# Nanobody mutations against a NIPSNAP domain-containing protein

The site on this NIPSNAP domain-containing protein from Actinomycetes posed a problem of mixed chemistry. Its helices and strands presented leucine, methionine and phenylalanine beside acidic side chains, so a binder had to cover a greasy surface while leaving carboxylates access to water or polar partners. All structures and binding outcomes described here were computed rather than measured.

Target sequence: MNVYLPGEGPGQKKRAGPVQEGGTLSSYMLAQLQLKYGFANLARYEAAMATVRELFESQGITLVAGTVTQVGPLYEAFNLWEIEDQGHLERALRSMMLGDPRALEAMGELDATVEHEQTRFLGSLAFAGSPNTA

Starting nanobody: QVQLVETGGGLVQPGGSLRLSCTASGYTSIFYVMNWVRQAPGKGLEWLSGISWTGEITYYVDSVKGRFTISRDNAKNTLYLQMNSLQPDDTAVYFCARGVYYEDELILIYWGQGTQVTVSS

The two are predicted to dock like this:
């Protein structure tokens, strides 16, 4: 049984699909991660994220910033990604898993190095500018 | 590391409804899809439904379409299965499972302990 084969999906897409308004708007995904403690763990996490970055960028998802908290909670990381919309993210994830075994390897490394992750999908505010100039 | 815990099973009469919940603890990732799978007495595993991380894409096996609804609440790391119009053939242990699509196959990596659903007069 194939879950995502063409023509054999869930019968219909939910009505909560993306809405596009006036010109193209940039969207963002912010990942907040609590890493396990330790410099060796941080190095391992960074290596995995280098792979994730390469894979996402091959699908048009750009890392805007990858950071670690310097003042505040220890071993807390934030990654800000630019995406077109949530559907773009879904297609990218599927494409990576079809074509590149490094995706599974990177997932395993993140499972080993990250305690918790919280993800938010964000849009630009007008004062910030440039994403609205599409 | 990752733990999945199902709740909401029980005994229900034919035609009744139940809502199953699956709460995930530990690390979760946008790479994972969430699924419900069941195993009837003496039978193999039957995949029922799946939902993408964003919730935009849902899948159902034909035998449950229109009766079961999968949903998720990412703020609570919780997956739901609303089961309506239950019949004796729906009697099974229901598992929450987390996996990935790899090379056109669904690979289920993390499983819950299961919750019993019994549909009987």
């Amino acid at each position: 049984m194939n879950v995502y084969l063409p023509g054999e999906g869930p019968g219909q897409k939910k009505r909560a699909g993306p809405v596009q308004e006036g010109g193209t708007l940039s969207s963002y995904m912010l990942a907040q991660l609590q890493l396990k403690y330790g410099f060796a763990n941080l190095a391992r996490y960074e290596a995995a994220m280098a792979t994730v970055r390469e894979l996402f960028e091959s699908q048009g998802i750009t890392l805007v910033a990858g950071t670690v908290t310097q003042v505040g909670p220890l071993y807390e990381a934030f990654n800000l990604w630019e995406i077109e919309d949530q559907g773009h993210l879904e297609r990218a994830l599927r494409s990576m898993m079809l074509g590149d075994p490094r995706a599974l390897e990177a997932m395993g490394e993140l499972d080993a190095t990250v305690e918790h992750e919280q993800t938010r999908f964000l849009g630009s505010l007008a004062f910030a500018g440039s994403p609205n100039t599409a | 590391q990752v733990q999945l815990v199902e709740t909401g099973g029980g005994l229900v009469q034919p035609g009744g409804s139940l809502r199953l919940s699956c709460t995930a603890s530990g690390y979760t990732s946008i790479f994972y899809v969430m699924n419900w799978v069941r195993q009837a007495p003496g039978k193999g595993l039957e995949w029922l439904s799946g939902i993408s991380w964003t919730g935009e894409i849902t899948y159902y096996v034909d035998s449950v379409k229109g009766r079961f609804t999968i949903s998720r609440d990412n703020a609570k790391n919780t997956l739901y299965l609303q089961m309506n119009s239950l019949q004796p053939d729906d009697t099974a242990v229901y598992f929450c499972a987390r996996g990935v699509y790899y090379e056109d196959e669904l690979i289920l990596i993390y499983w819950g302990q299961g919750t019993q659903v019994t549909v009987s007069s």

Numbering is sequential along each chain and follows no antibody scheme. Each variant was compared with the parent sequence, the best design up to that point.

## Y101->Q + Y102->V

The CDR3 variant Y101->Q + Y102->V was predicted to bind more weakly. In the parent sequence, Y101 lay against target V3, and Y102 against target M97 and L104. The variant could not be placed reliably. Losing two aromatic rings probably reduced hydrophobic contact, though their separate contributions were unresolved.

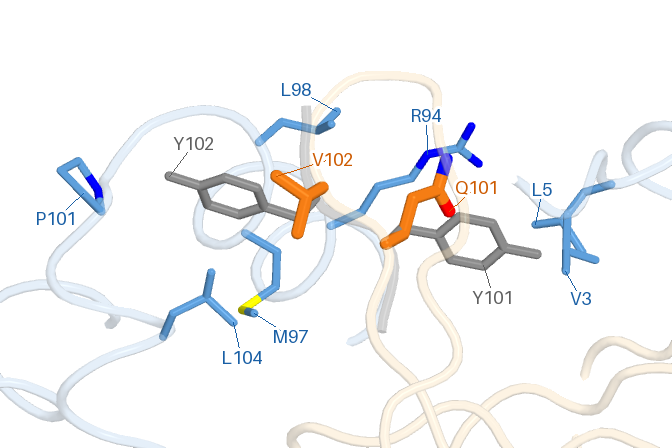
Y101->Q + Y102->V near target V3, M97 and L104, with old side chains gray, new ones orange and target residues blue. The close-ups each come from a single predicted structure, whose polar contacts are dashed; a bond that most other predictions lack is treated as absent in the text.

## E56->L

With E56->L in CDR2, predicted affinity increased, and the mutation was carried forward. The glutamate had touched target Q86 and hydrogen-bonded to the backbone of target G87. Leucine gave up that bond, kept the Q86 contact and added target K14. It may have suited the aliphatic stems of these polar residues while costing less to remove from water.

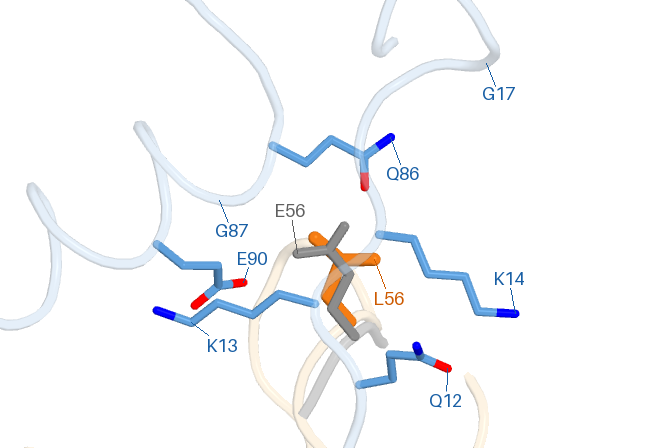
E56->L beside target K14, Q86 and G87.

## T54->S + E103->G

T54->S + E103->G left predicted binding about the same and was not kept. In CDR2, serine preserved a hydrogen bond to target E90 but rested on target F121 instead of L89 and E90. CDR3 position 103 only grazed the target before and after. Elsewhere, gains such as binder W53 meeting target F121 may have offset the loss of contact between binder L106 and target V3.

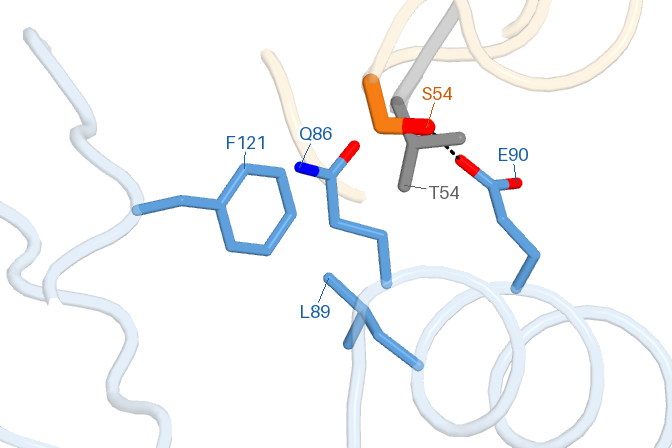
T54->S with target Q86, L89, E90 and F121.

## L56->G + Y101->F

Predicted binding was weaker for L56->G + Y101->F. In the parent sequence, CDR2 L56 contacted target K14 and Q86, while CDR3 Y101 now lay against target L5. No dependable pose emerged for the variant. Glycine removed a packing side chain and phenylalanine removed a hydroxyl, and either could have contributed.

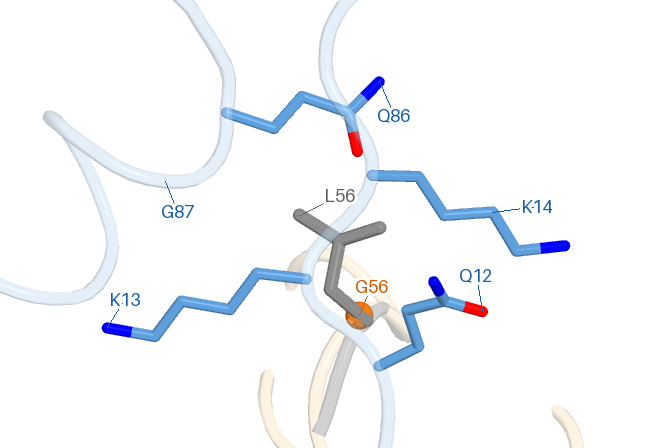
L56->G laid onto the parent's pose, near target K14 and Q86.

## F31->Y + L106->W

Together, F31->Y + L106->W were expected to hurt. CDR1 F31 had nestled among target V52, L93, M96 and M107, and CDR3 L106 had met target V3 through packing and a backbone hydrogen bond. The variant's placement was uncertain. A hydroxyl in nonpolar surroundings or the bulk of tryptophan might explain the decline.

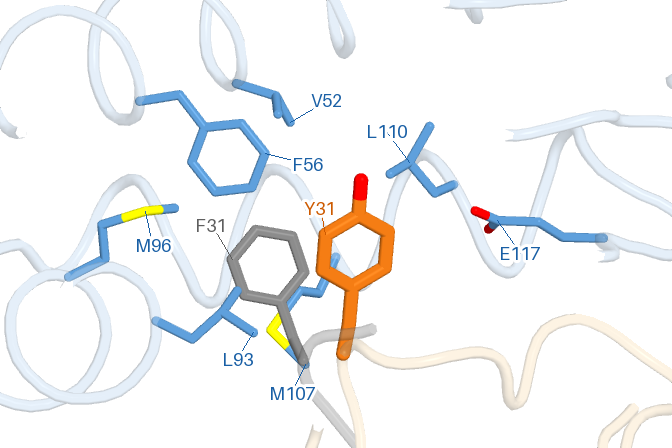
F31->Y among target V52, L93, M96 and M107.

## V33->E + I109->D

V33->E + I109->D was expected to be a stronger binder and became the parent sequence. CDR1 position 33 had no consistent target contact before or after, and CDR3 position 109 gained only a glancing one with target N2. The pose shifted: binder F31 exchanged target M96 for L110, binder W53 reached target F121, and contacts from binder W47 and Y59 to target V3 and L5 disappeared. The mutated residues' own contacts did not explain the gain, which may have been indirect.

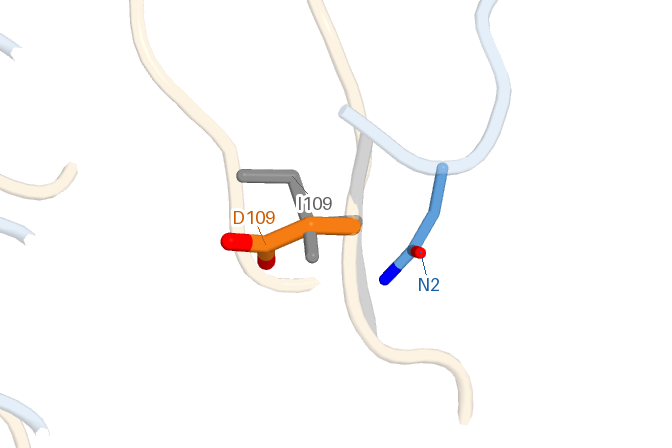
I109->D near target N2, with the old binder laid onto the new pose.

## F31->V

Predicted affinity decreased sharply with F31->V. This CDR1 ring had contacted target V52, L93, M107 and L110, all in helices, and the valine variant yielded no trustworthy pose. Valine is also hydrophobic, but its short, branched side chain probably could not span those residues, suggesting that reach mattered as well as nonpolar character.

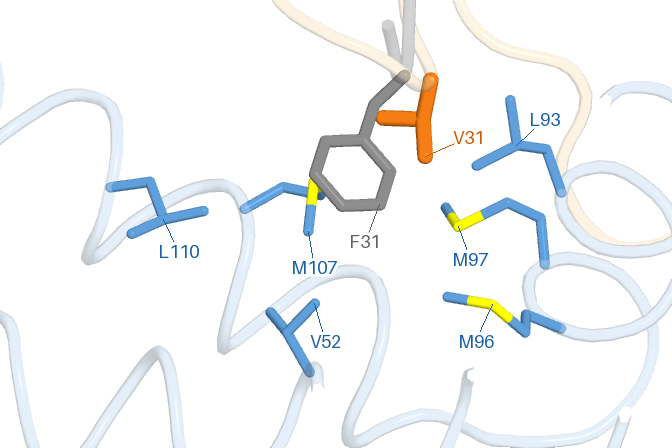
F31->V among target V52, L93, M107 and L110.

## L108->P

The CDR3 mutation L108->P was expected to hurt badly. Leucine had only brushed target N2, V3 and Y4, so lost packing hardly accounted for the effect, and the variant's contacts could not be assigned. Proline restricts the backbone and lacks an amide hydrogen, which may have distorted the loop beside the target's N-terminal strand.

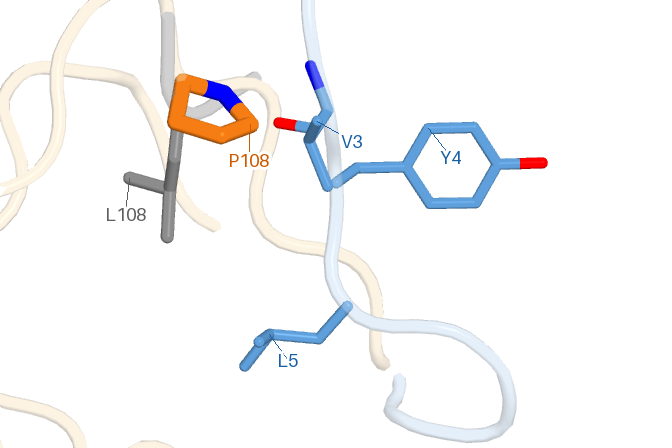
L108->P laid onto the parent's pose, beside target V3, Y4 and L5.

## Y27->R + S29->K

With Y27->R + S29->K in CDR1, the nanobody was predicted to bind far more weakly. Y27 had lain against target L110, D111, V114 and H116 and hydrogen-bonded to target E117, which S29 scarcely reached. No reliable pose was found. Two positive charges might seem suited to this acidic patch, but they apparently could not replace tyrosine's combination of ring and hydroxyl. Neither mutation was tried alone.

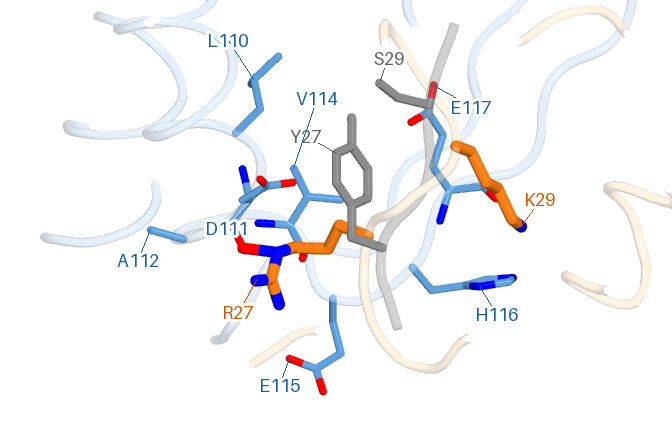
Y27->R + S29->K near target L110, D111, V114 and E117.

## I30->R

I30->R made predicted binding much weaker. The CDR1 isoleucine had sat against target M29, F56 and L93, an entirely nonpolar group. Although the variant could not be positioned with confidence, arginine there would probably have buried a charge and crowded its neighbours.

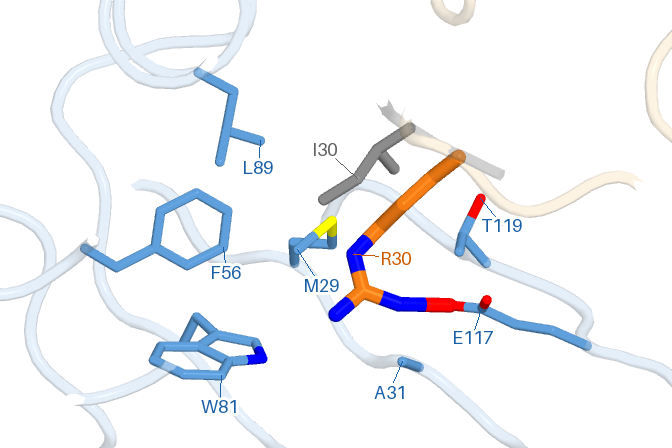
I30->R among target M29, F56, W81 and L89.

## R98->G + D104->S

A large decrease in predicted affinity followed R98->G + D104->S in CDR3. R98 had formed a salt bridge with target D111, whereas D104 only skimmed target L98. The variant's geometry remained uncertain. Losing the salt bridge was a plausible cause, but added loop flexibility or the change at 104 could also have mattered.

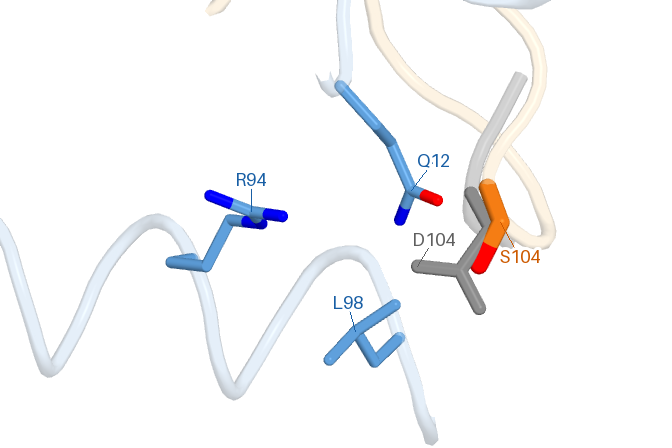
D104->S laid onto the parent's pose, near target Q12, R94 and L98.

## Y102->F

Predicted affinity was essentially unchanged by Y102->F, and the parent sequence stayed. The CDR3 ring still met target M97 and L104 and added target D100 and P101. The pose shifted, and binder T54 lost its backbone hydrogen bond to target E90. The tyrosine hydroxyl therefore seemed dispensable, with the ring supplying the packing.

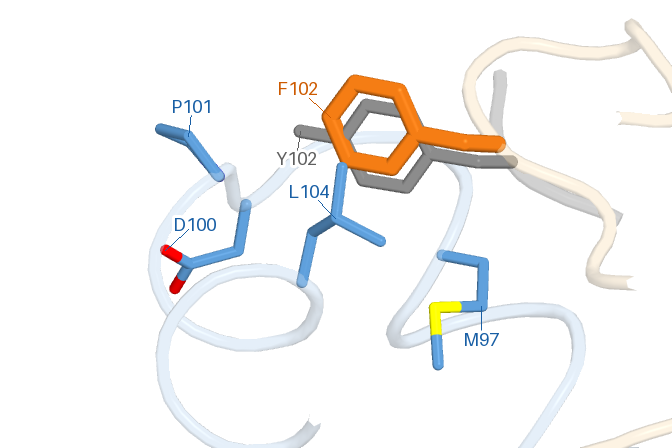
Y102->F near target M97, D100, P101 and L104, with the old binder laid onto the new pose.

## G26->T + L106->I

G26->T + L106->I was expected neither to help nor to hurt, and was not retained. CDR1 position 26 made only marginal contact with target E115 in either form. CDR3 position 106 went from grazing target Y4 to having no persistent partner. Both apparently lay at the rim in this parent, where modest changes could be absorbed.

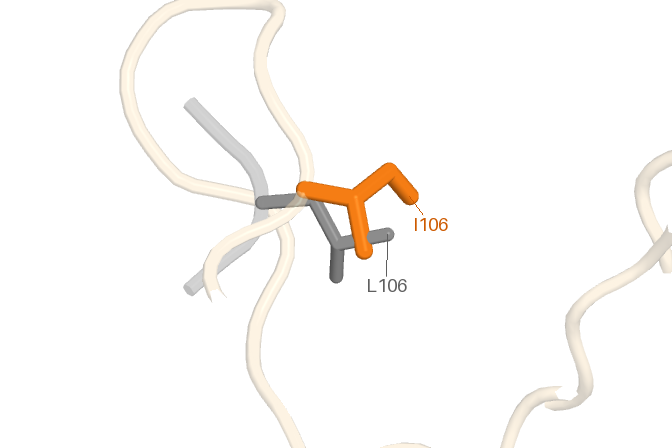
L106->I with the old binder laid onto the new pose and no target residue close enough to draw.

## I57->T + V100->Y

The I57->T + V100->Y variant was predicted to bind more tightly, and both mutations were carried forward. In CDR2, isoleucine had merely leaned on target E90, whereas threonine hydrogen-bonded to it, although binder T54 lost its backbone bond to that residue. In CDR3, valine had contacted target M97 and M107, and tyrosine covered L104 and M107. A hydroxyl for the carboxylate, a broader side chain for the hydrophobic helix face, or both could explain the gain.

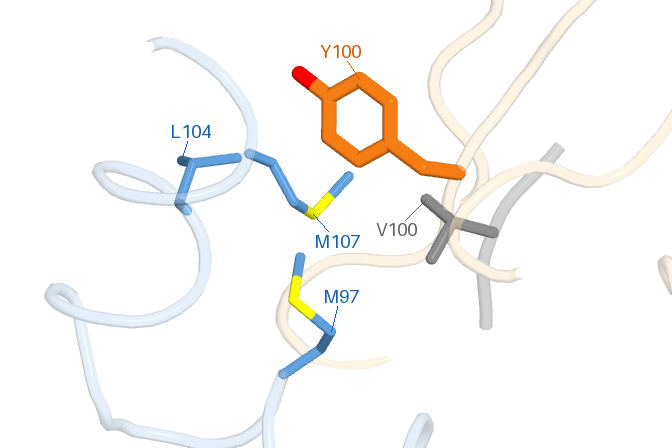
V100->Y beside target M97, L104 and M107.

## G55->R + Y101->H

Predicted binding held about level with G55->R + Y101->H, so the parent sequence was kept. CDR2 position 55 stayed in only slight contact with target E90, despite arginine's complementary charge. In CDR3, histidine preserved tyrosine's contact with target R94 and added a hydrogen bond to it, while binder Y100 picked up target M97. These extra contacts brought no evident net benefit.

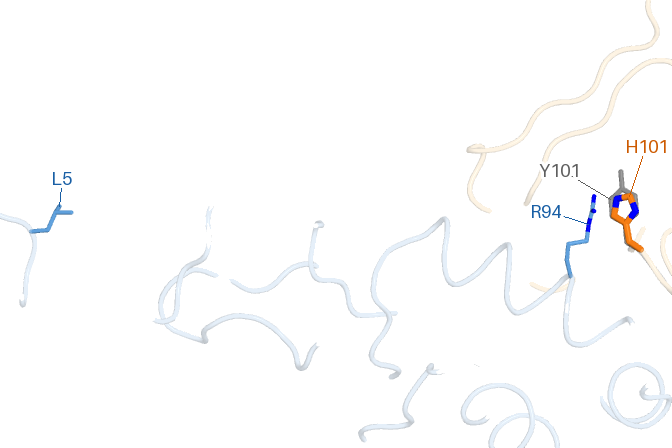
Y101->H near target L5 and R94.

## V33->E + E56->L + I57->T + V100->Y + I109->D

The best design overall carried these five mutations and was predicted to bind far more tightly than the starting nanobody. Its interface was modelled with moderate confidence.

Final nanobody: QVQLVETGGGLVQPGGSLRLSCTASGYTSIFYEMNWVRQAPGKGLEWLSGISWTGLTTYYVDSVKGRFTISRDNAKNTLYLQMNSLQPDDTAVYFCARGYYYEDELILDYWGQGTQVTVSS

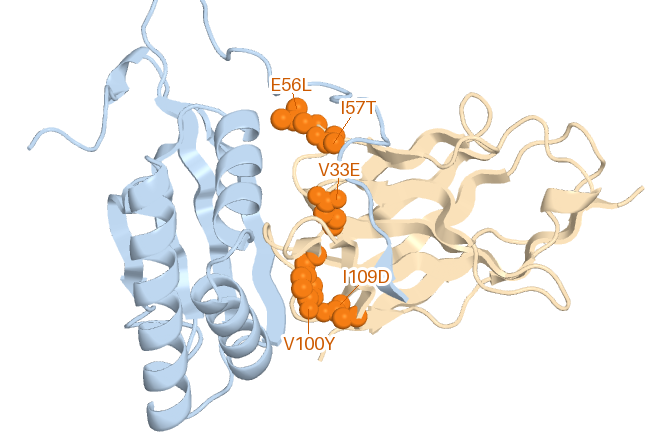
The final complex, with the target pale blue, the binder pale orange and side chains differing from the start as orange spheres.

## What this target wants from a binder

The predictions favored a hydrophobic CDR1: isoleucine at 30 and phenylalanine at 31 against the patch around target F56 and L93, with tyrosine at 27 beside target L110 and V114. In CDR3, they favored aromatic rings at 100 and 102 over target M97, L104 and M107, with tyrosine or phenylalanine serving at 102.

Around that core, the favored design offered hydroxyls at 52, 54 and 57 to target E90, arginine at 98 to target D111, and leucine at 56 to target Q86. Binder E33 and D109 were favored as a pair for unclear reasons, even though D109 ended up near the like charge of target D111.

The predictions argued most directly against arginine at 30, a small side chain at 31 and proline at 108. Paired mutations also cautioned against making 27 and 29 basic or removing R98. Shape and placement appeared to count for more than simply adding positive charge near the target's acids.